# Substitutions in a minibinder against the N-acetyltransferase GCN5

Target, N-acetyltransferase GCN5: MTTIRPYNDKDFEMMFAAFNARVEWLVSKGLEDQWGAEPWGDDIRNKVIKSIPEEDAKGAKRWVAEVDGESVGWLVMTPFRSDYIPVTDQDKPGNEAFLKTLLVKPGFSGRGIGEKLLEVAKQYAREEKAEWLRLDCYRGPAGKDGLVKYYESKGFTKARAFAVPGRKGKEWTGQLLEMAV

Starting minibinder: SKEERKKKLERELAALESDFDGQAEFLRDARKDIDNPVEFEILLNSNSLHQLEILYEMIQEVKKELEELS

Predicted structure:
Amino acid sequence: MTTIRPYNDKDFEMMFAAFNARVEWLVSKGLEDQWGAEPWGDDIRNKVIKSIPEEDAKGAKRWVAEVDGESVGWLVMTPFRSDYIPVTDQDKPGNEAFLKTLLVKPGFSGRGIGEKLLEVAKQYAREEKAEWLRLDCYRGPAGKDGLVKYYESKGFTKARAFAVPGRKGKEWTGQLLEMAV
Amino acid sequence: SKEERKKKLERELAALESDFDGQAEFLRDARKDIDNPVEFEILLNSNSLHQLEILYEMIQEVKKELEELS
């Protein structure tokens, strides 16, 4: 049975372990050349621990999905989009609720946990009286929009493509997506 | 026809694999440069880890359908 509840400090270690379980999962699929094999260390852990109260002070809200007492899914909603997503005059006006983080532990995918967390995000957006539930996804230059199609099947529509300049000539190419709520 | 369906799936697979590879490469590099706040935010706060798994599962579904057509 899957239960959705507020996040609390006791959930941190299981959440961080799920990040590292995903590194192991990628290696188990033979993808270490693409993702790397190194587990996330204390430097990343310490930055994540520090970021949580800072984000919460800015209005972030967090939920956990539990199965049999185990934290297996995590949702973070914020009243503002991630800093790397440009704000432009082309954005439709109105308050947004932003889906900042949705994570499901490897091995629990395909059980509807992600869909349950998305429903929590929609309900939260309605309770906060946002006009838009927004998120972003990667959108590569190949042009087929695989993740965009996934989110369209969940009721989102394209809002705007964007690029984040990276270091060493690399770009993060993304798509802002939205759903009227 | 089976041949038209197979070609469509092959193009879809190539696009999904390209998206996975591009996203994974950026995130792997961002992980190595965690002092860059923008790249770190993309790594942890943009749904990026879950999205890699979504892409992986979409890839496996297309591969399975291609095997069934062969």

All structures were computed, and every statement about binding was a prediction drawn from a modelled interface rather than a measurement.

## The surfaces around target Tyr138 and Trp35

The first mutant combined Q23I, E25Q and Q51L. Binder Gln23 had rested against target Tyr138 and Trp172, Glu25 had paired with target Lys170, and Gln51 had hydrogen-bonded to target Tyr151 and the Asp136 backbone. The modelled complex appeared far less stable than the starting design, which remained the baseline. Ile23 exchanged target Trp172 for Leu147, Gln25 lost the salt bridge, and Leu51 kept its packing without either hydrogen bond. Stranding those polar partners may have been costly, although no substitution was isolated.

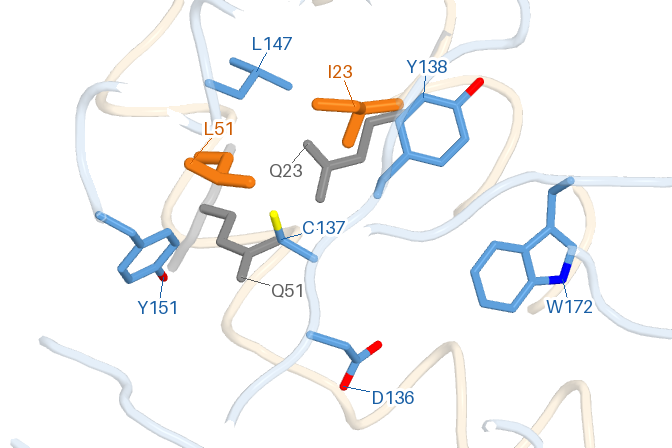
Q51L and Q23I near target Asp136, Tyr138, Tyr151 and Trp172, with old side chains gray, new ones orange and target residues blue. These views use one predicted model apiece and draw its polar contacts as dashes; some don't hold up in repeat predictions, and the text doesn't count them.

F40I, L55F and Y56R altered binder residues that had touched, respectively, target Ile44 and Lys47; Leu147; and Trp25, Lys29 and Leu31. Interaction was predicted to be disfavoured relative to the baseline. Phe55 additionally reached target Tyr138, but Ile40 only grazed Lys47 and Arg56 retained only Trp25. Lost aromatic packing or added bulk at position 55 could have been responsible.

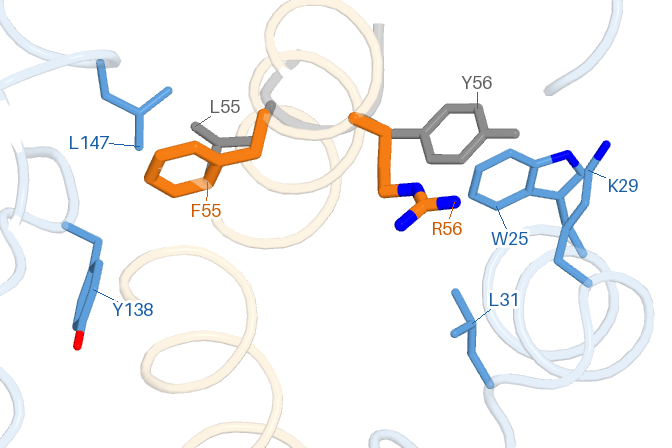
Y56R and L55F with target Trp25, Lys29, Leu31, Tyr138 and Leu147.

E25N alone removed the binder carboxylate paired with target Lys170. Predicted affinity was about level with the baseline, which was kept. Asn25 merely brushed target Gln34, suggesting that this salt bridge was dispensable.

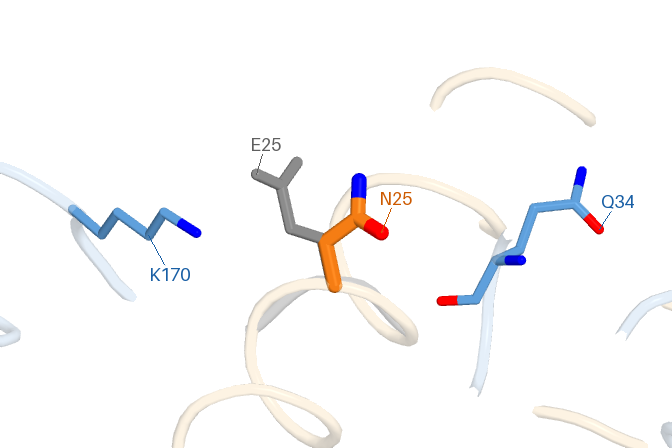
E25N with target Gln34 and Lys170.

The next mutant carried R28A, E41K and L49F. Binder Arg28 had bonded to the backbone of target Asp33 and Gln34, Glu41 had lain near target Asp83, and Leu49 had nestled among target Phe19, Arg22, Trp35 and Trp40. In the model, it roughly matched the baseline and was not retained. Ala28 lost those bonds, Lys41 formed a salt bridge with target Asp83, and Phe49 kept the same neighbours. Gains and losses may have cancelled.

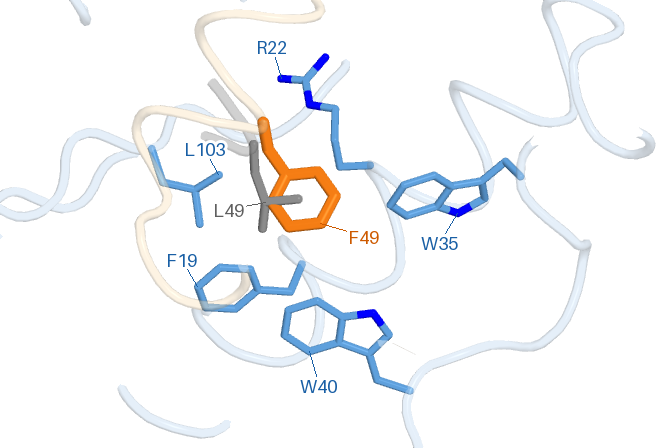
L49F among target Phe19, Arg22, Trp35 and Trp40.

D19L, R28G and S46G came together. Binder Asp19 had touched target Tyr138 and bonded to the Gly140 backbone, Arg28 had engaged target Asp33 through Trp35, and Ser46 had met target Tyr84. The computed complex appeared more stable, and this mutant became the baseline. Leu19 lay against target Tyr138, Arg139 and Lys144, while both glycines made little contact. Added nonpolar packing or relief of crowding might have helped, but the contributions were not separable.

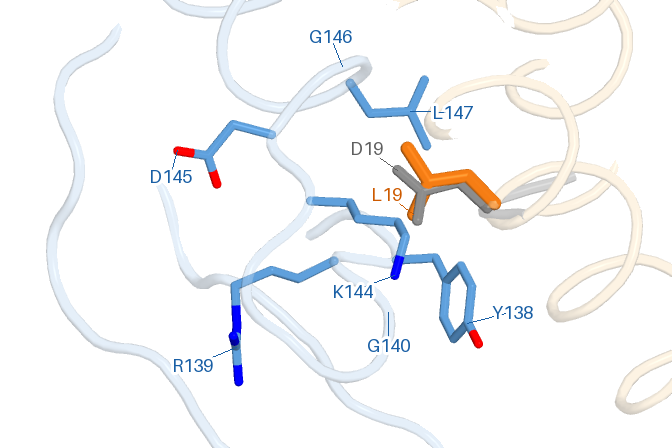
D19L with target Tyr138, Arg139, Gly140 and Lys144.

Q23V shortened the binder side chain beside target Tyr138 and Trp172. Interaction was predicted to be essentially unaffected, and the baseline stood. Val23 touched both rings, so a small nonpolar group apparently sufficed.

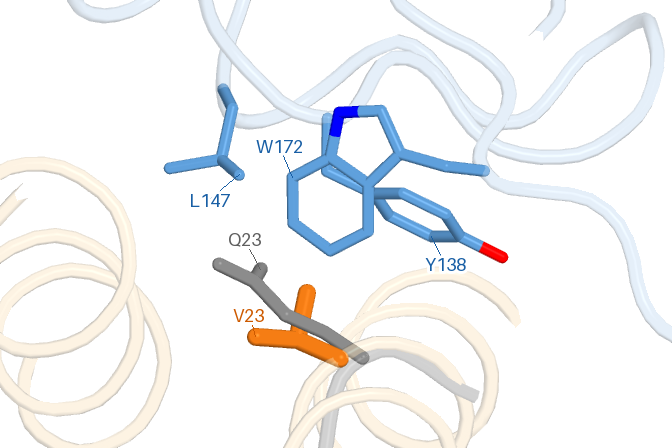
Q23V with target Tyr138, Leu147 and Trp172.

## The target strands and neighbouring loops

K32T, G46R and Y56Q followed. Binder Lys32 had bonded to the target Gln34 backbone, Gly46 had skimmed target Tyr84, Lys100 and Asp136, and Tyr56 had engaged target Trp25 and Lys29. The mutant showed a predicted loss of affinity relative to the baseline. Thr32 bonded to target Arg167, Arg46 found only marginal contacts, and Gln56 lost target Lys29. Arginine may have fitted poorly by the strands, or the tyrosine may have been missed.

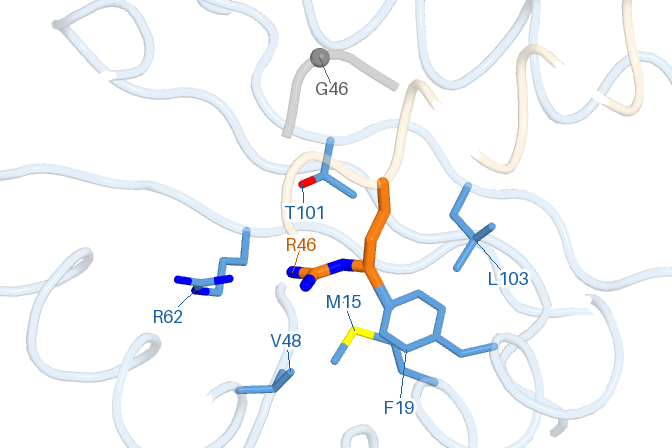
G46R near target Phe19, Val48, Thr101 and Leu103, with the old binder superimposed on the new pose.

L19Q replaced the binder leucine adjoining target Tyr138, Arg139 and Lys144. The mutant approximately matched the baseline in the predictions and was set aside. Gln19 bonded to the backbone of target Tyr138 and Gly146, perhaps compensating for reduced hydrophobic contact.

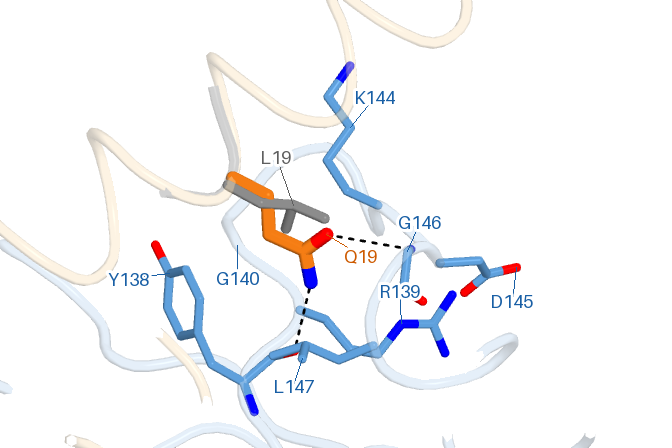
L19Q with target Tyr138, Lys144 and Gly146.

S48H enlarged a residue in the binder's third helix that had scarcely reached target Trp172. The modelled complex appeared more stable, and the substitution joined the baseline. His48 lay against target Trp172 and hydrogen-bonded to the strand residue Asp136. Its imidazole probably suited the site by offering both a flat face to the indole and a donor to the carboxylate.

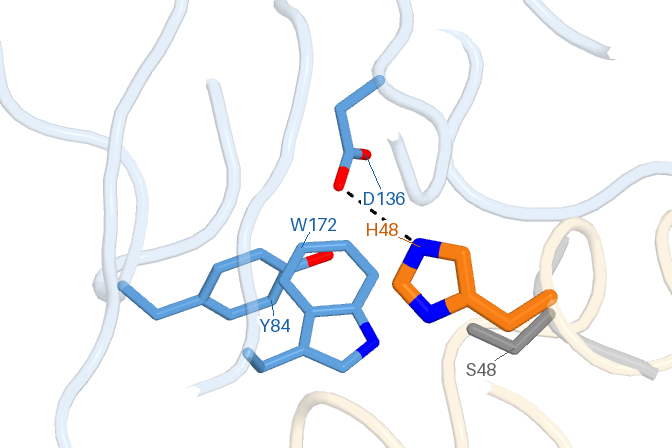
S48H with target Tyr84, Asp136 and Trp172.

Another mutant combined L19D, R31Y and N47H. Binder Leu19 had touched target Tyr138 and Lys144, Arg31 had engaged target Trp35, Glu38 and Trp40, and Asn47 had bonded to the backbone of target Leu99 and Leu102. Predicted interaction was little affected, leaving the baseline unchanged. Asp19 bonded to target Gly140, Tyr31 additionally reached target Val23, and His47 bonded instead to target Lys100 and Asp136. The exchanged contacts seemed to be of similar overall value.

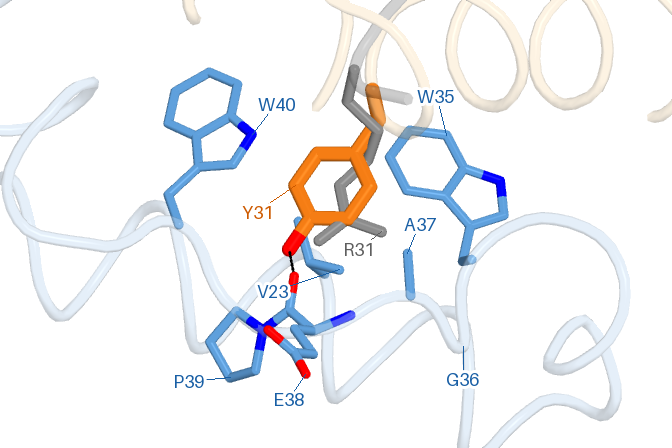
R31Y with target Val23, Trp35, Glu38 and Trp40.

## Target Arg167, Trp172 and the flanking helices

D33N neutralised a binder loop residue that had formed a salt bridge with target Arg167. Computed affinity remained near parity, and the baseline was kept. Asn33 still touched the arginine, whose other acidic partner, binder Glu39, may have been sufficient.

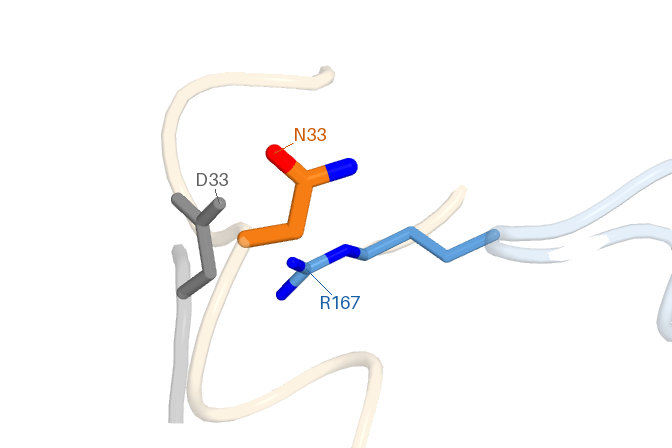
D33N beside target Arg167.

Q23H replaced the binder glutamine that touched target Tyr138 and by now hydrogen-bonded to Trp172. The mutant was predicted to match the baseline and was not adopted. His23 preserved both interactions, a likely reason for the similarity.

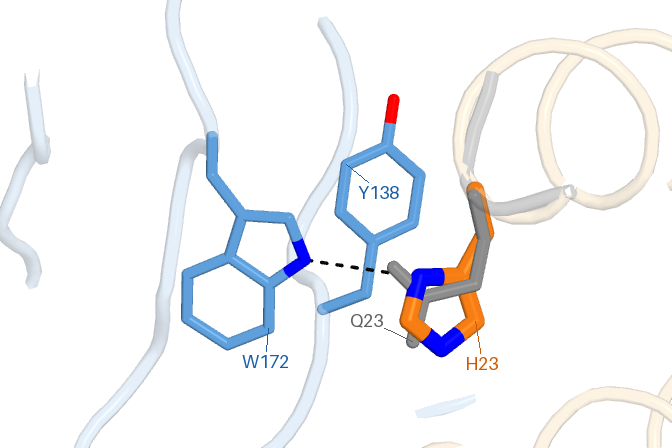
Q23H with target Tyr138 and Trp172.

L55F, this time alone, enlarged the third-helix binder residue facing target Leu147. In the model, it underperformed the baseline. Phe55 added target Gly146, while binder Ala15 lost target Lys144 and binder Gln23 lost its bond to target Trp172. The ring may have disturbed neighbouring packing, although the contacts offered no firm explanation.

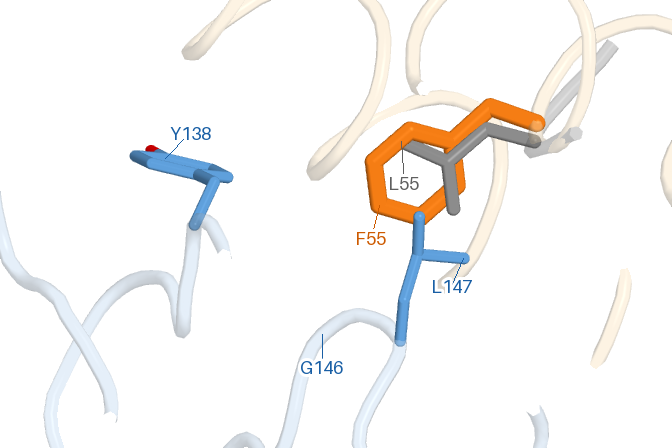
L55F with target Tyr138, Gly146 and Leu147.

G28A added a methyl group where the binder's first helix had grazed target Gln34 and Trp35. The computed complex appeared about as stable as the baseline, so glycine stayed. Ala28 settled against target Trp35, apparently contributing little.

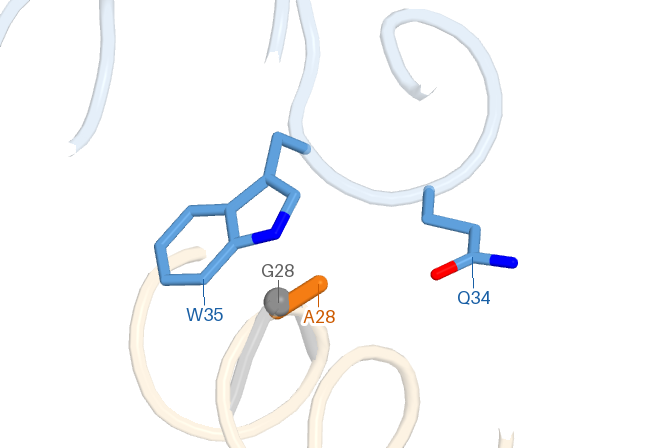
G28A with target Gln34 and Trp35.

L19D alone reverted the binder leucine beside target Tyr138 and Lys144. Interaction was predicted to be largely unaffected, and leucine was retained. Asp19 traded target Lys144 for a bond to the Gly140 backbone. This suggested that the earlier gain owed more to position 28 or 46, although the background had since changed.

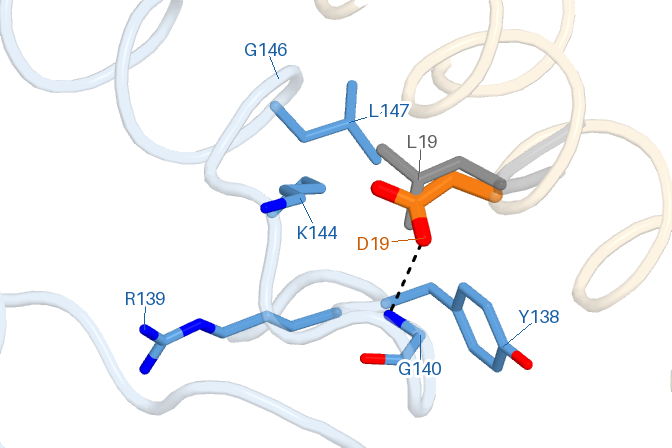
L19D with target Tyr138, Gly140 and Lys144.

## Around target Asp136 and Tyr84

L19D was then combined with D33Q and Q51K. Binder Leu19 had adjoined target Tyr138 and Lys144, Asp33 had paired with target Arg167, and Gln51 had bonded to target Asp136 and Tyr151. Predicted affinity fell below the baseline. Asp19 bonded to target Gly140 and Gln33 to target Arg167, while Lys51 kept the backbone bond but lost the target Tyr151 bond and Cys137 contact. Because L19D and neutralisation of position 33 had each been tolerated, a charge in the largely nonpolar surroundings of position 51 was the likeliest cause.

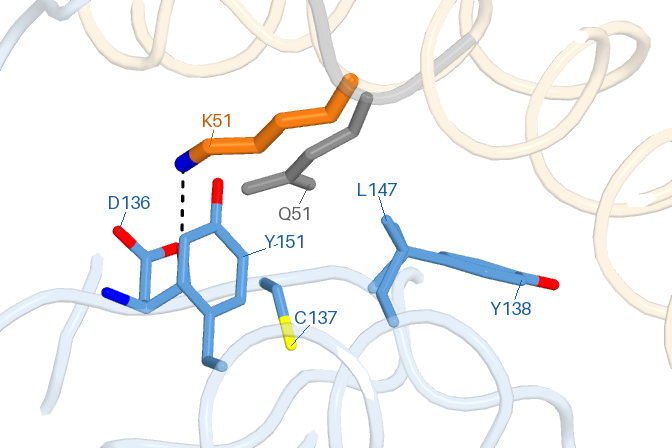
Q51K with target Asp136, Cys137, Leu147 and Tyr151.

N45S shortened a binder loop residue hydrogen-bonded to target Tyr84, Asp136 and the Lys100 backbone. The modelled mutant roughly matched the baseline without replacing it. Ser45 kept none of those bonds, so the contacts did not explain the tolerance.

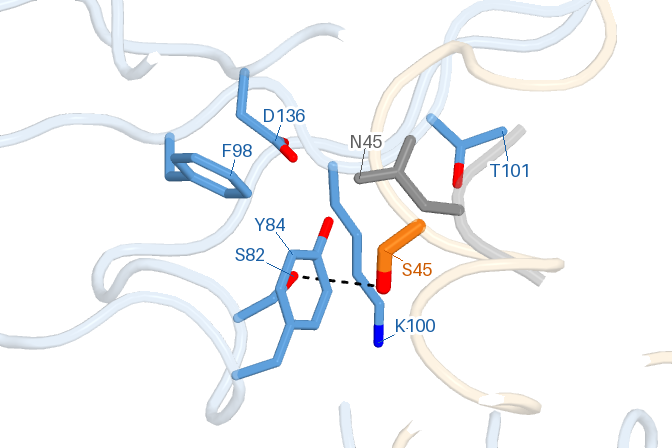
N45S with target Tyr84, Lys100 and Asp136.

I42M altered the second-helix binder residue lying against target Tyr84, Val164 and Trp172. The predicted complex appeared about as stable as the baseline, which stood. Met42 reached the same partners, suggesting that either hydrophobic shape was acceptable.

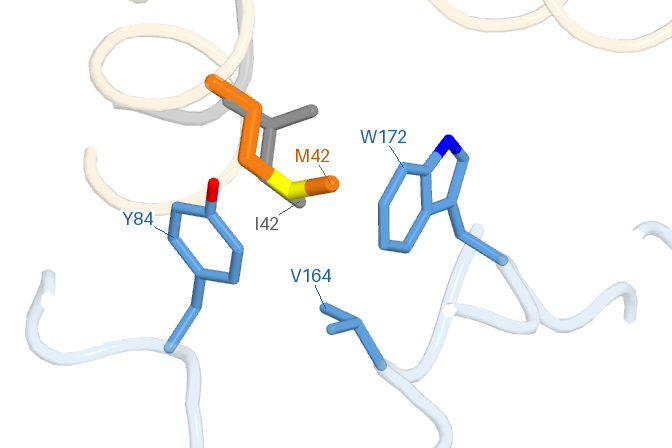
I42M with target Tyr84, Val164 and Trp172.

## The interface as a whole

The best predicted design carried D19L, R28G, S46G and S48H: SKEERKKKLERELAALESLFDGQAEFLGDARKDIDNPVEFEILLNGNHLHQLEILYEMIQEVKKELEELS

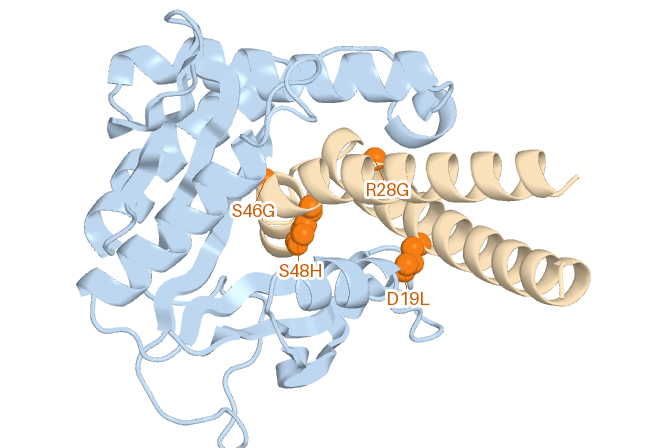
The final complex, with the target pale blue, the binder pale orange and side chains differing from the start as orange spheres.

The predictions pointed chiefly to the binder's third helix. They favoured histidine at position 48, bridging target Asp136 and Trp172, and leucine over phenylalanine at 55, against target Leu147. Less directly, combined substitutions supported glycine at 46, a neutral hydrogen-bonding glutamine at 51, tyrosine at 56 against target Trp25 and Lys29, and, in the second helix, phenylalanine at 40.

Binder positions 42 and 49 covered aromatic target patches and accepted the alternative hydrophobic residues tried, while 19, 23, 25, 28, 33 and 45 tolerated single substitutions. The models argued against extra bulk at 55 and, more tentatively, against arginine at 46, leucine or lysine at 51, and removal of the rings at 40 and 56.